Client: The target is an HD domain-containing protein from Pseudoalteromonas: MTITHQQTITQICYLFEQFGYQHYDEICTQYSHAAQCAGLALQQKLSADTVVAAFLHDIGHLIAQQQNLTMTKQGYVNHCELGAIFLKENNFNDAVVSMVSQHVQAKRYLVAKNAGYEQTLSPASTLTLQQQGGPLSLQQANQFSAQPFFEEILQLRELDDCAKDPNMHIEPLSFWLDYLDNYLIS

The starting nanobody, numbered sequentially, is: QVQLVESGGGLVQAGGTLKLSCAASGSISYIFMEAWYRQAPGKQRELVASIIIEGPTKYADSVKGRFTISKDNAENTLYLRMNSLKPEDTAVYYCKAYIIGEDGVGEYWGQGTQVTVSS

This is the structural model for those sequences.
């Protein structure tokens, strides 16, 4: 266990060091967004699962950048799916995997179910909504709300929506790698 | 359609070395993650080693320091170099790849290659 989780930390460090400091849309880097999301979860005293999921929720973007993958008409690369596979293959628990895999679907759910939610989205989140399938249908929303970890998934989405402040204090990568190290030992 | 084919297994004495290969063929777009698994008789399939593209490698504790995973991207071939083999390494070894395609990410498995380590 201990040696294996250190290798997982090394893989995460590699992805963030190589690809995490590029901007993706709104004056925030991928790292800044991840650190803000995890920082908010920690500040709100949410579960360690939620803090970890918040930090890692967009790791699929970093994986896609390693391959220079982009969305195409026929070959959309879903960062939630890539991130979820990475985490599952590294033995993260079902709650963390579910929160990461579903956080874009949560946006689609909230647009469909909460009047006014779409108006609160950042410009980047609004632009990508259609590429990601638009609002969920009634049938899709019913299925989404019945899944395990539904409330945790929505909580992560709320953190994600708030983690776009260029002036927010963030911890360095070493802080979050240490957090992950302690989380994976326990 | 994608096929993964393992080779290089066989019978070897304890302390010996083998090199396994896994050749990927077919409509290969992007291979995102690759791994070797093994399954001994009566046991569950377990991860042996994995690699995420050109990133750091990961090994099971029981094989670290003895086994080395590597990739030849030009040949779409995954390798597992196994040194200091022990009888408990006896298993069917499978390669696995996650390959990004039109309908998302596909999970692919080889048919396996037998490794038998005698005392």
């Amino acid at each position: 266990m201990t040696i294996t989780h250190q290798q997982t930390i090394t893989q995460i460090c590699y992805l963030f060091e190589q690809f995490g400091y590029q901007h993706y849309d709104e004056i925030c880097t991928q790292y800044s967004h991840a650190a803000q999301c995890a920082g908010l979860a920690l500040q709100q005293k949410l579960s360690a699962d939620t803090v970890v999921a918040a930090f890692l929720h967009d790791i699929g973007h970093l994986i896609a950048q390693q391959q220079n993958l982009t969305m195409t008409k026929q070959g959309y690369v879903n960062h939630c799916e890539l991130g979820a596979i990475f985490l599952k293959e590294n033995n993260f628990n079902d709650a963390v995997v579910s929160m990461v895999s579903q956080h874009v679907q949560a946006k689609r759910y909230l647009v469909a179910k909460n009047a006014g939610y779409e108006q609160t989205l950042s410009p980047a989140s609004t632009l990508t909504l259609q590429q990601q399938g638009g609002p969920l249908s009634l049938q899709q929303a019913n299925q989404f709300s019945a899944q395990p970890f539904f409330e945790e998934i929505l909580q992560l989405r709320e953190l994600d929506d708030c983690a776009k402040d260029p002036n927010m204090h963030i911890e360095p990568l070493s802080f979050w790698l240490d957090y992950l190290d302690n989380y994976l030992i326990s | 359609q994608v096929q993964l084919v393992e080779s290089g297994g066989g019978l070897v004495q304890a302390g010996g070395t083998l090199k396994l290969s896994c050749a990927a063929s077919g409509s290969i777009s992007y291979i995102f993650m690759e791994a070797w698994y093994r399954q001994a008789p009566g046991k569950q399939r377990e991860l042996v080693a994995s690699i995420i593209i050109e990133g750091p490698t990961k090994y099971a504790d029981s094989v670290k320091g003895r086994f080395t995973i590597s990739k030849d991207n030009a040949e779409n071939t995954l390798y597992l170099r196994m040194n200091s083999l022990k009888p408990e390494d006896t298993a069917v070894y499978y390669c696995k790849a996650y390959i990004i395609g039109e309908d998302g990410v596909g999970e692919y498995w080889g048919q396996g290659t037998q490794v038998t380590v005698s005392s």

Consultant: All structures and binding effects here are predicted rather than measured, and may be mistaken.

Client: The first variant has serine in place of the binder's Glu102, a CDR3 residue that grazes the target's Gln74 and Gly75. Is predicted binding up, down or flat?

Consultant: Down, so the starting design remains our reference. Serine makes no lasting contact, though the old contacts seem too faint to explain the drop.

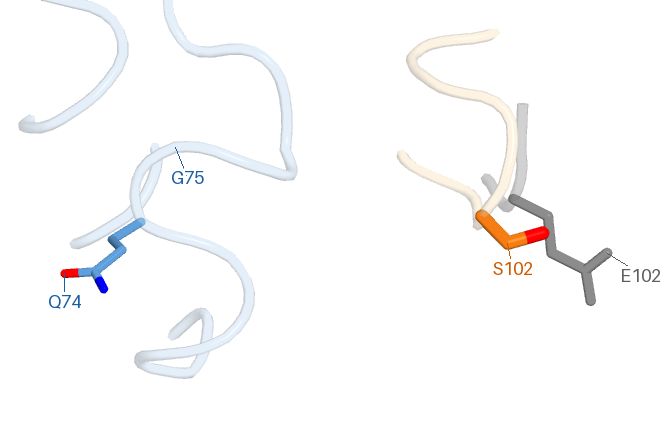
Serine (orange) in place of binder Glu102 (gray), with target Gln74 and Gly75 (blue). Dashes in these pictures mark polar contacts in a single prediction; the text follows the consensus of the predictions, so the two can differ.

Client: In CDR2, Ile53 rests against the target's Gln66 and Gln67. Should I prioritize leucine in its place?

Consultant: Yes, predicted binding rises, and this becomes the reference. Leucine meets the target's Phe19, Ile63 and Gln66, so its different branching may help it reach hydrophobic surface.

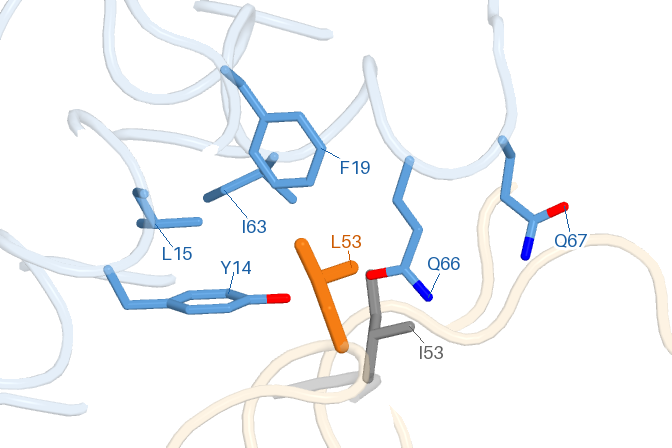
Leucine in place of binder Ile53, with target Phe19, Ile63, Gln66 and Gln67.

Client: Gly55 in CDR2 only brushes the target's Tyr14. Is leucine in its place likely to make the binder stickier?

Consultant: Yes, it is predicted to be stickier, and the reference now carries both leucines. Leu55 nestles against the target's Gln11, Tyr14, Leu15, Gln66 and Phe86, with a backbone hydrogen bond to Gln66. Filling that space probably outweighs the contacts lost by the binder's Tyr30 and Ile52.

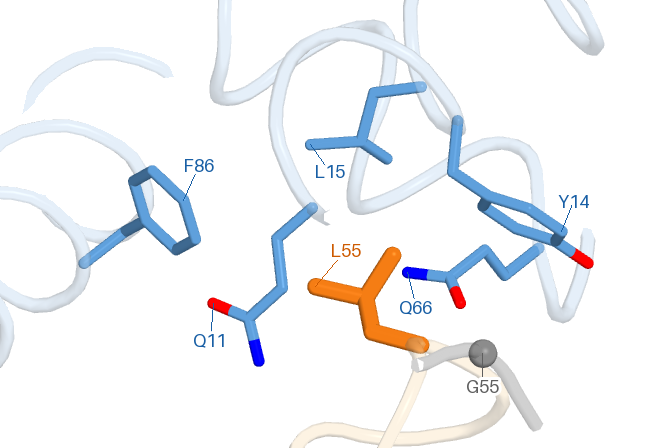
Leucine in place of binder Gly55, with target Gln11, Tyr14, Leu15, Gln66 and Phe86.

Client: Suppose the binder has lysine in place of Leu55 in that patch, and isoleucine in place of Leu53, which now lies against the target's Gln66 and Gln67. Would it hold on more firmly?

Consultant: No, far less firmly, by prediction. No reliable bound arrangement emerges, so there are no contacts to interpret. A charge in a largely hydrophobic patch is a plausible cause, but the two replacements are not separated.

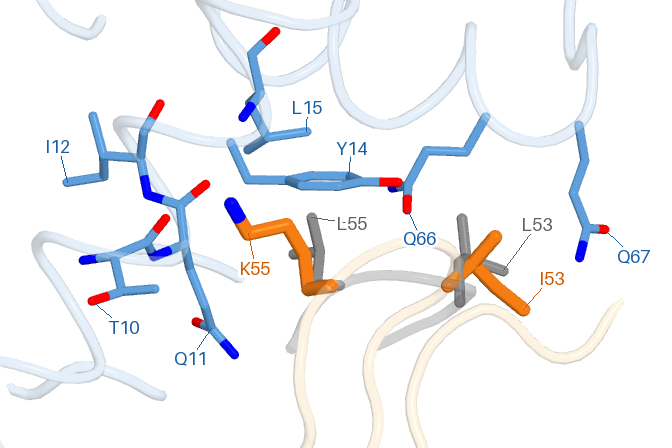
Lysine and isoleucine in place of binder Leu55 and Leu53, overlaid on the reference pose, with target Tyr14, Leu15, Gln66 and Gln67.

Client: True or false: valine in place of the binder's Leu55, in the same patch, strengthens binding.

Consultant: False; predicted binding gets weaker. Valine keeps the target's Gln11 and Leu15 but loses Tyr14, Gln66 and Phe86. It seems too short to span the site.

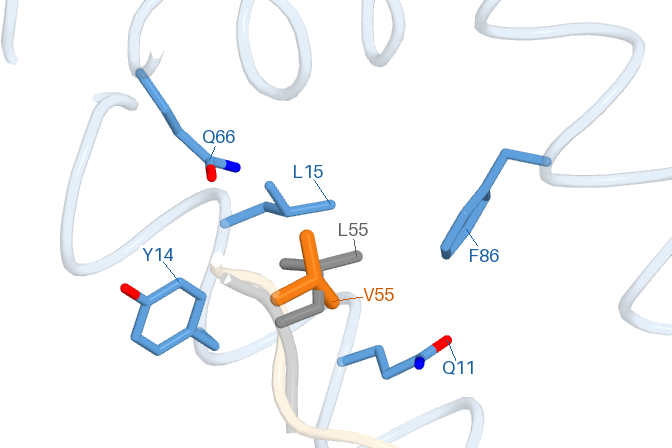
Valine in place of binder Leu55, with target Gln11, Tyr14, Leu15, Gln66 and Phe86.

Client: The binder's Ile52 touches the target's Phe86, while Val105 in CDR3 lies against the target's Glu81 and Ile85, its backbone hydrogen-bonded to Glu81. Would valine in place of Ile52 and arginine in place of Val105 improve on the reference?

Consultant: No, a large predicted setback. Arg105 forms a salt bridge with the target's Glu81 but gives up the packing and backbone bond. Val52 hardly reaches the target, and the binder's Tyr98 shifts its hydrogen bond from target Glu89 to Glu81. The charge pair apparently cannot repay these combined losses.

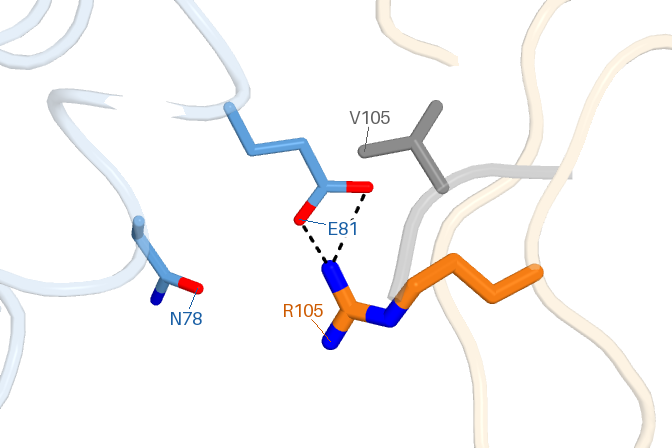
Arginine in place of binder Val105, with the reference overlaid on the new pose, beside target Asn78 and Glu81.

Client: Next come histidine in place of Tyr30, a CDR1 residue touching the target's Leu69, and glycine in place of the binder's Leu53, beside the target's Gln66 and Gln67. Up, down or flat?

Consultant: Up, by prediction, and both join Leu55 in the reference. His30 keeps the Leu69 contact and hydrogen-bonds to the target's Gln67, as does the backbone of the binder's Phe32. Gly53 makes little contact, and the binder's Glu54 and Leu55 lose their backbone bonds to target Gln66. Glycine may let the loops resettle, but neither replacement can take sole credit.

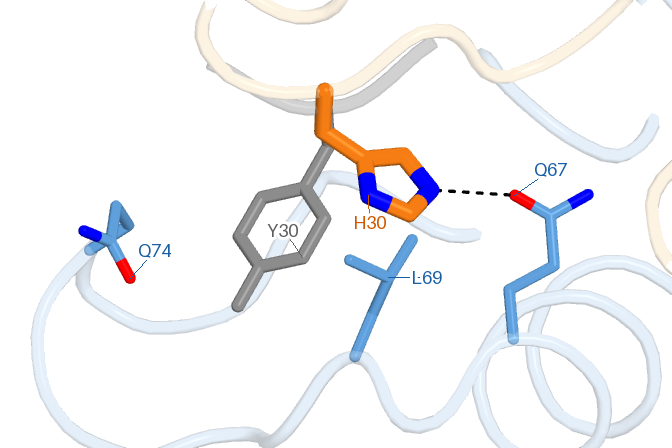
Histidine in place of binder Tyr30, with target Gln67, Leu69 and Gln74.

Client: The binder's Leu55 now sits against the target's Gln11, Tyr14, Leu15 and Gln66. Should I prioritize aspartate in its place?

Consultant: No, deprioritize it; predicted binding falls sharply. The binder docks differently, with Asp55 touching and hydrogen-bonding to the target's Tyr76. Burying a carboxylate in the leucine's site is probably too costly.

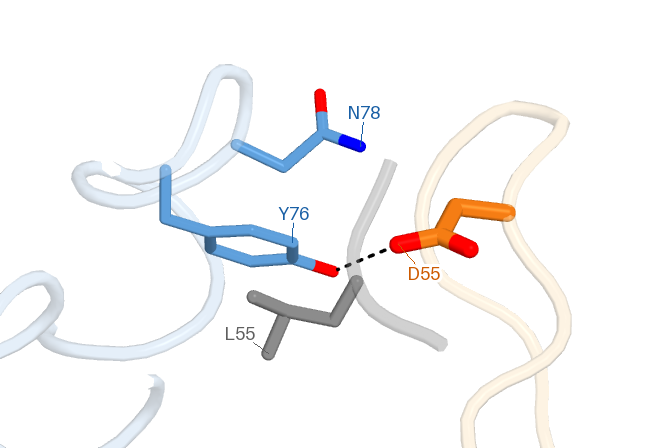
Aspartate in place of binder Leu55, with the reference overlaid on the new pose, beside target Tyr76 and Asn78.

Client: Phe32 in CDR1 covers the target's Ile63, Leu82 and Ile85, and the binder's Val105 meets target Glu81 and Ile85. Is serine in place of Phe32, with tyrosine in place of Val105, likely to be stickier?

Consultant: No, it is expected to be much less sticky. Ser32 hydrogen-bonds to the target's Gln67 but leaves the hydrophobic cluster. Tyr105 lies against target Glu81, Leu82 and Ile85 without the backbone bond. Losing the phenyl ring may matter most, though this pair cannot establish that.

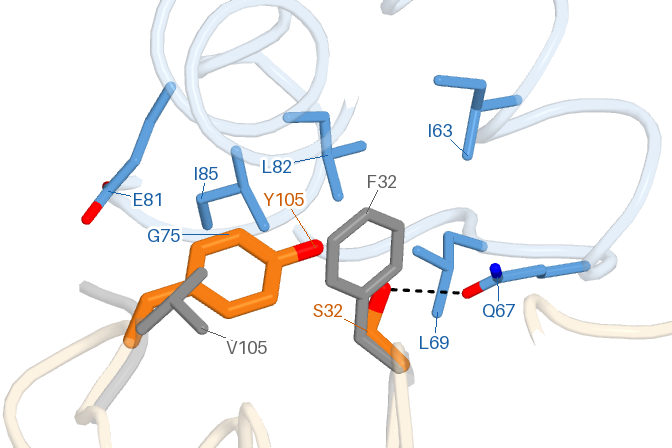
Serine and tyrosine in place of binder Phe32 and Val105, with target Ile63, Gln67, Glu81, Leu82 and Ile85.

Client: The binder's Gly53 skims target Gln66 and Gln67, and its Gly104 skims target Glu81. With threonine in place of Gly53 and leucine in place of Gly104, would it hold on more firmly?

Consultant: No, the modelled hold is far weaker. Thr53 gains a backbone bond to the target's Gln66, Leu104 adds almost no contact, and Leu55 loses target Gln11. Either glycine may permit a loop shape that its replacement disfavors.

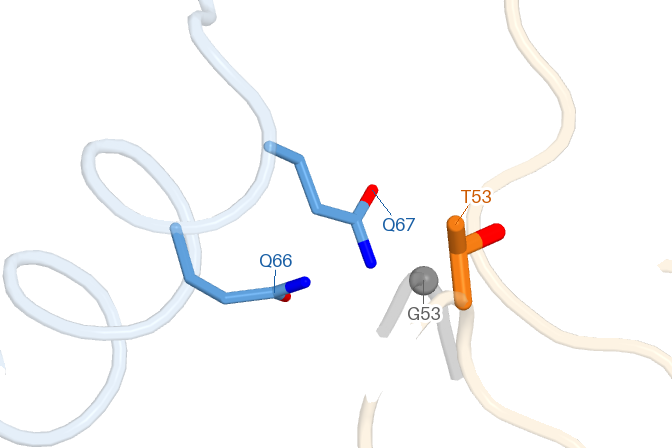
Threonine in place of binder Gly53, with target Gln66 and Gln67.

Client: Take alanine in place of the binder's Glu54, which grazes target Tyr14 and Gln66, and tryptophan in place of Leu55, which fills the patch around target Leu15. True or false: this strengthens binding.

Consultant: False; computed binding weakens. Ala54 has no stable contact. Trp55 leans on the target's Tyr14 and makes a backbone bond to Gln66, but loses Gln11 and Leu15. The ring may be too bulky, although alanine could contribute.

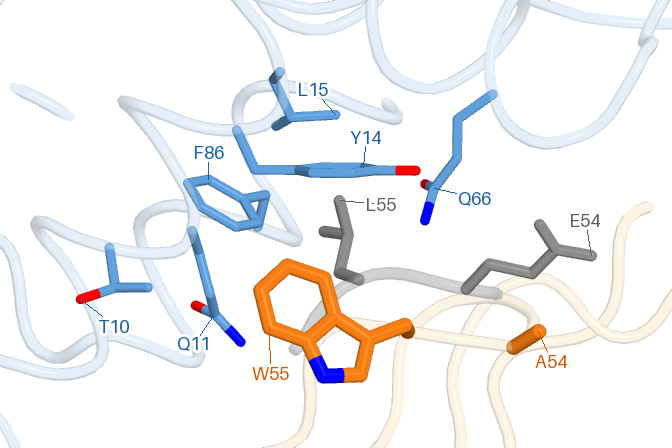
Alanine and tryptophan in place of binder Glu54 and Leu55, with target Gln11, Tyr14, Leu15 and Gln66.

Client: Would aspartate in place of the binder's Gly53, just within reach of target Gln66 and Gln67, improve on the reference?

Consultant: No, it is a major predicted setback. Asp53 hydrogen-bonds to Gln66 and touches Gln67, yet the binder's Leu55 again loses target Gln11. A polar side chain here may pull the loop out of its favored position.

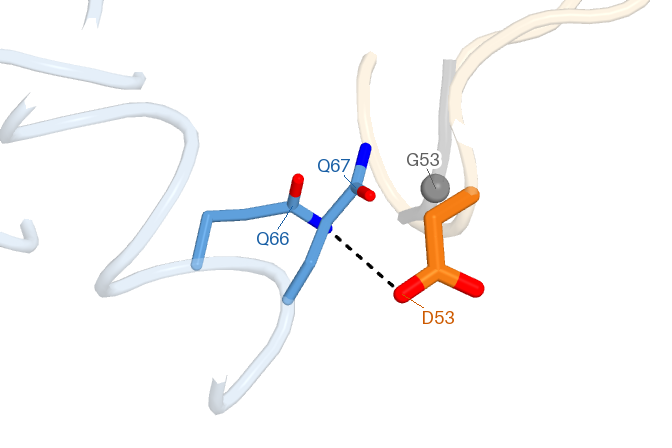
Aspartate in place of binder Gly53, with target Gln66 and Gln67.

Client: Up, down or flat: binding with lysine in place of the binder's Glu54, which lightly touches target Tyr14 and Gln66?

Consultant: Flat in the predictions, so the reference stands. Lysine touches the same residues just as lightly, suggesting that the sign of the charge matters little here.

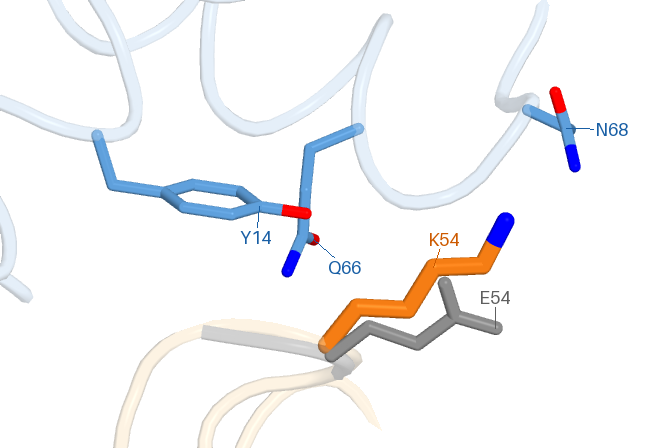
Lysine in place of binder Glu54, with target Tyr14, Gln66 and Asn68.

Client: Should I prioritize tyrosine in place of Ile31 in CDR1, together with aspartate in place of Gly53? Both old residues brush the target's Gln67, and Gly53 also its Gln66.

Consultant: No, predicted binding falls steeply. Tyr31 remains peripheral, Asp53 makes a backbone bond to target Gln66, and the binder's Pro56 loses target Tyr14. Aspartate alone gives a large drop, so it is the likely cause, and tyrosine does not rescue it.

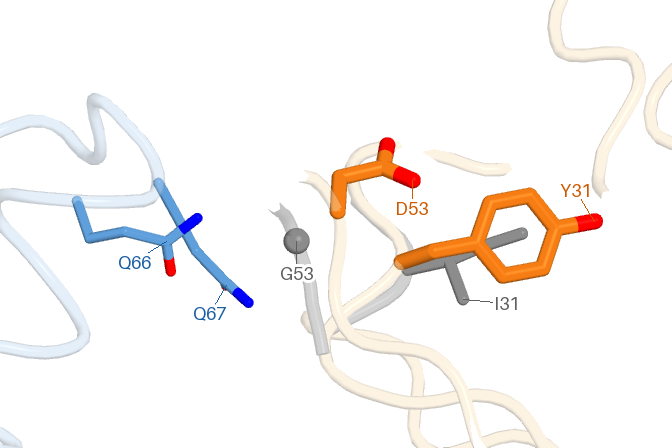
Tyrosine and aspartate in place of binder Ile31 and Gly53, with target Gln66 and Gln67.

Client: The binder's His30 hydrogen-bonds to target Gln67 and rests on Leu69. Is glutamine in its place likely to be stickier?

Consultant: No, predicted binding is essentially unchanged, and histidine stays. Gln30 keeps the target's Leu69 and hydrogen-bonds to Thr70 instead of Gln67, apparently an even trade.

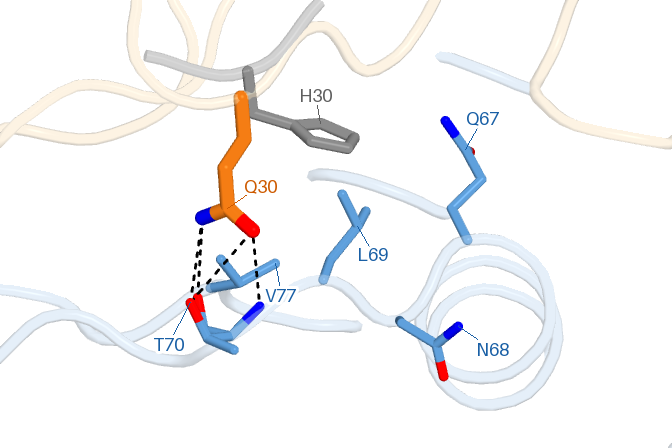
Glutamine in place of binder His30, with target Gln67, Leu69 and Thr70.

Client: Which design comes out best overall?

Consultant: The one with histidine in place of Tyr30, glycine in place of Ile53 and leucine in place of Gly55. Its interface is confidently modelled, and it is predicted to bind far better than the start: QVQLVESGGGLVQAGGTLKLSCAASGSISHIFMEAWYRQAPGKQRELVASIIGELPTKYADSVKGRFTISKDNAENTLYLRMNSLKPEDTAVYYCKAYIIGEDGVGEYWGQGTQVTVSS

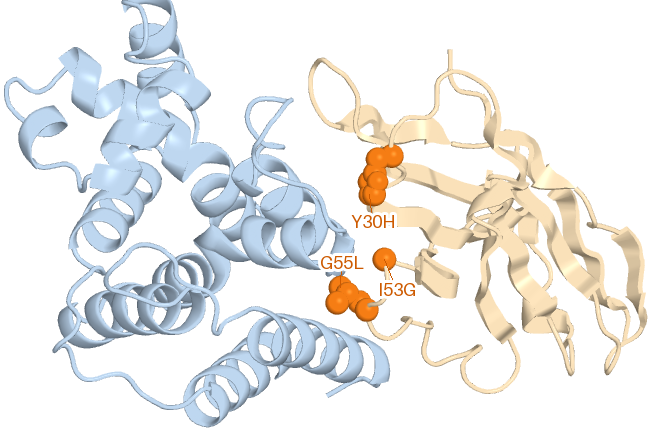
The final complex, with the target pale blue, the binder pale orange and side chains that differ from the start as orange spheres.

Client: What does this target want from a binder?

Consultant: The predictions favor well-fitted hydrophobic side chains. Leucine at binder position 55 spans the target's Gln11, Tyr14, Leu15 and Gln66, while the binder's Phe32 and Val105 together cover target Ile63, Leu82 and Ile85. Position 30 accepts histidine or glutamine, which combine packing with hydrogen bonding. Glycine suits position 53 alongside His30, and position 54 tolerates either charge.

The model also has the binder's Tyr37, Lys96 and Tyr98 bonding to target Glu89, and its Pro56, Lys58 and Tyr59 engaging the target's N-terminal helix, though no variant tests them.

The predictions disfavor charged, smaller or much bulkier residues at 55, aspartate at 53 and serine at 102. Paired replacements also caution against shrinking Phe32 or Ile52 while enlarging Val105. Here, a new hydrogen bond or salt bridge often fails to make up for lost packing.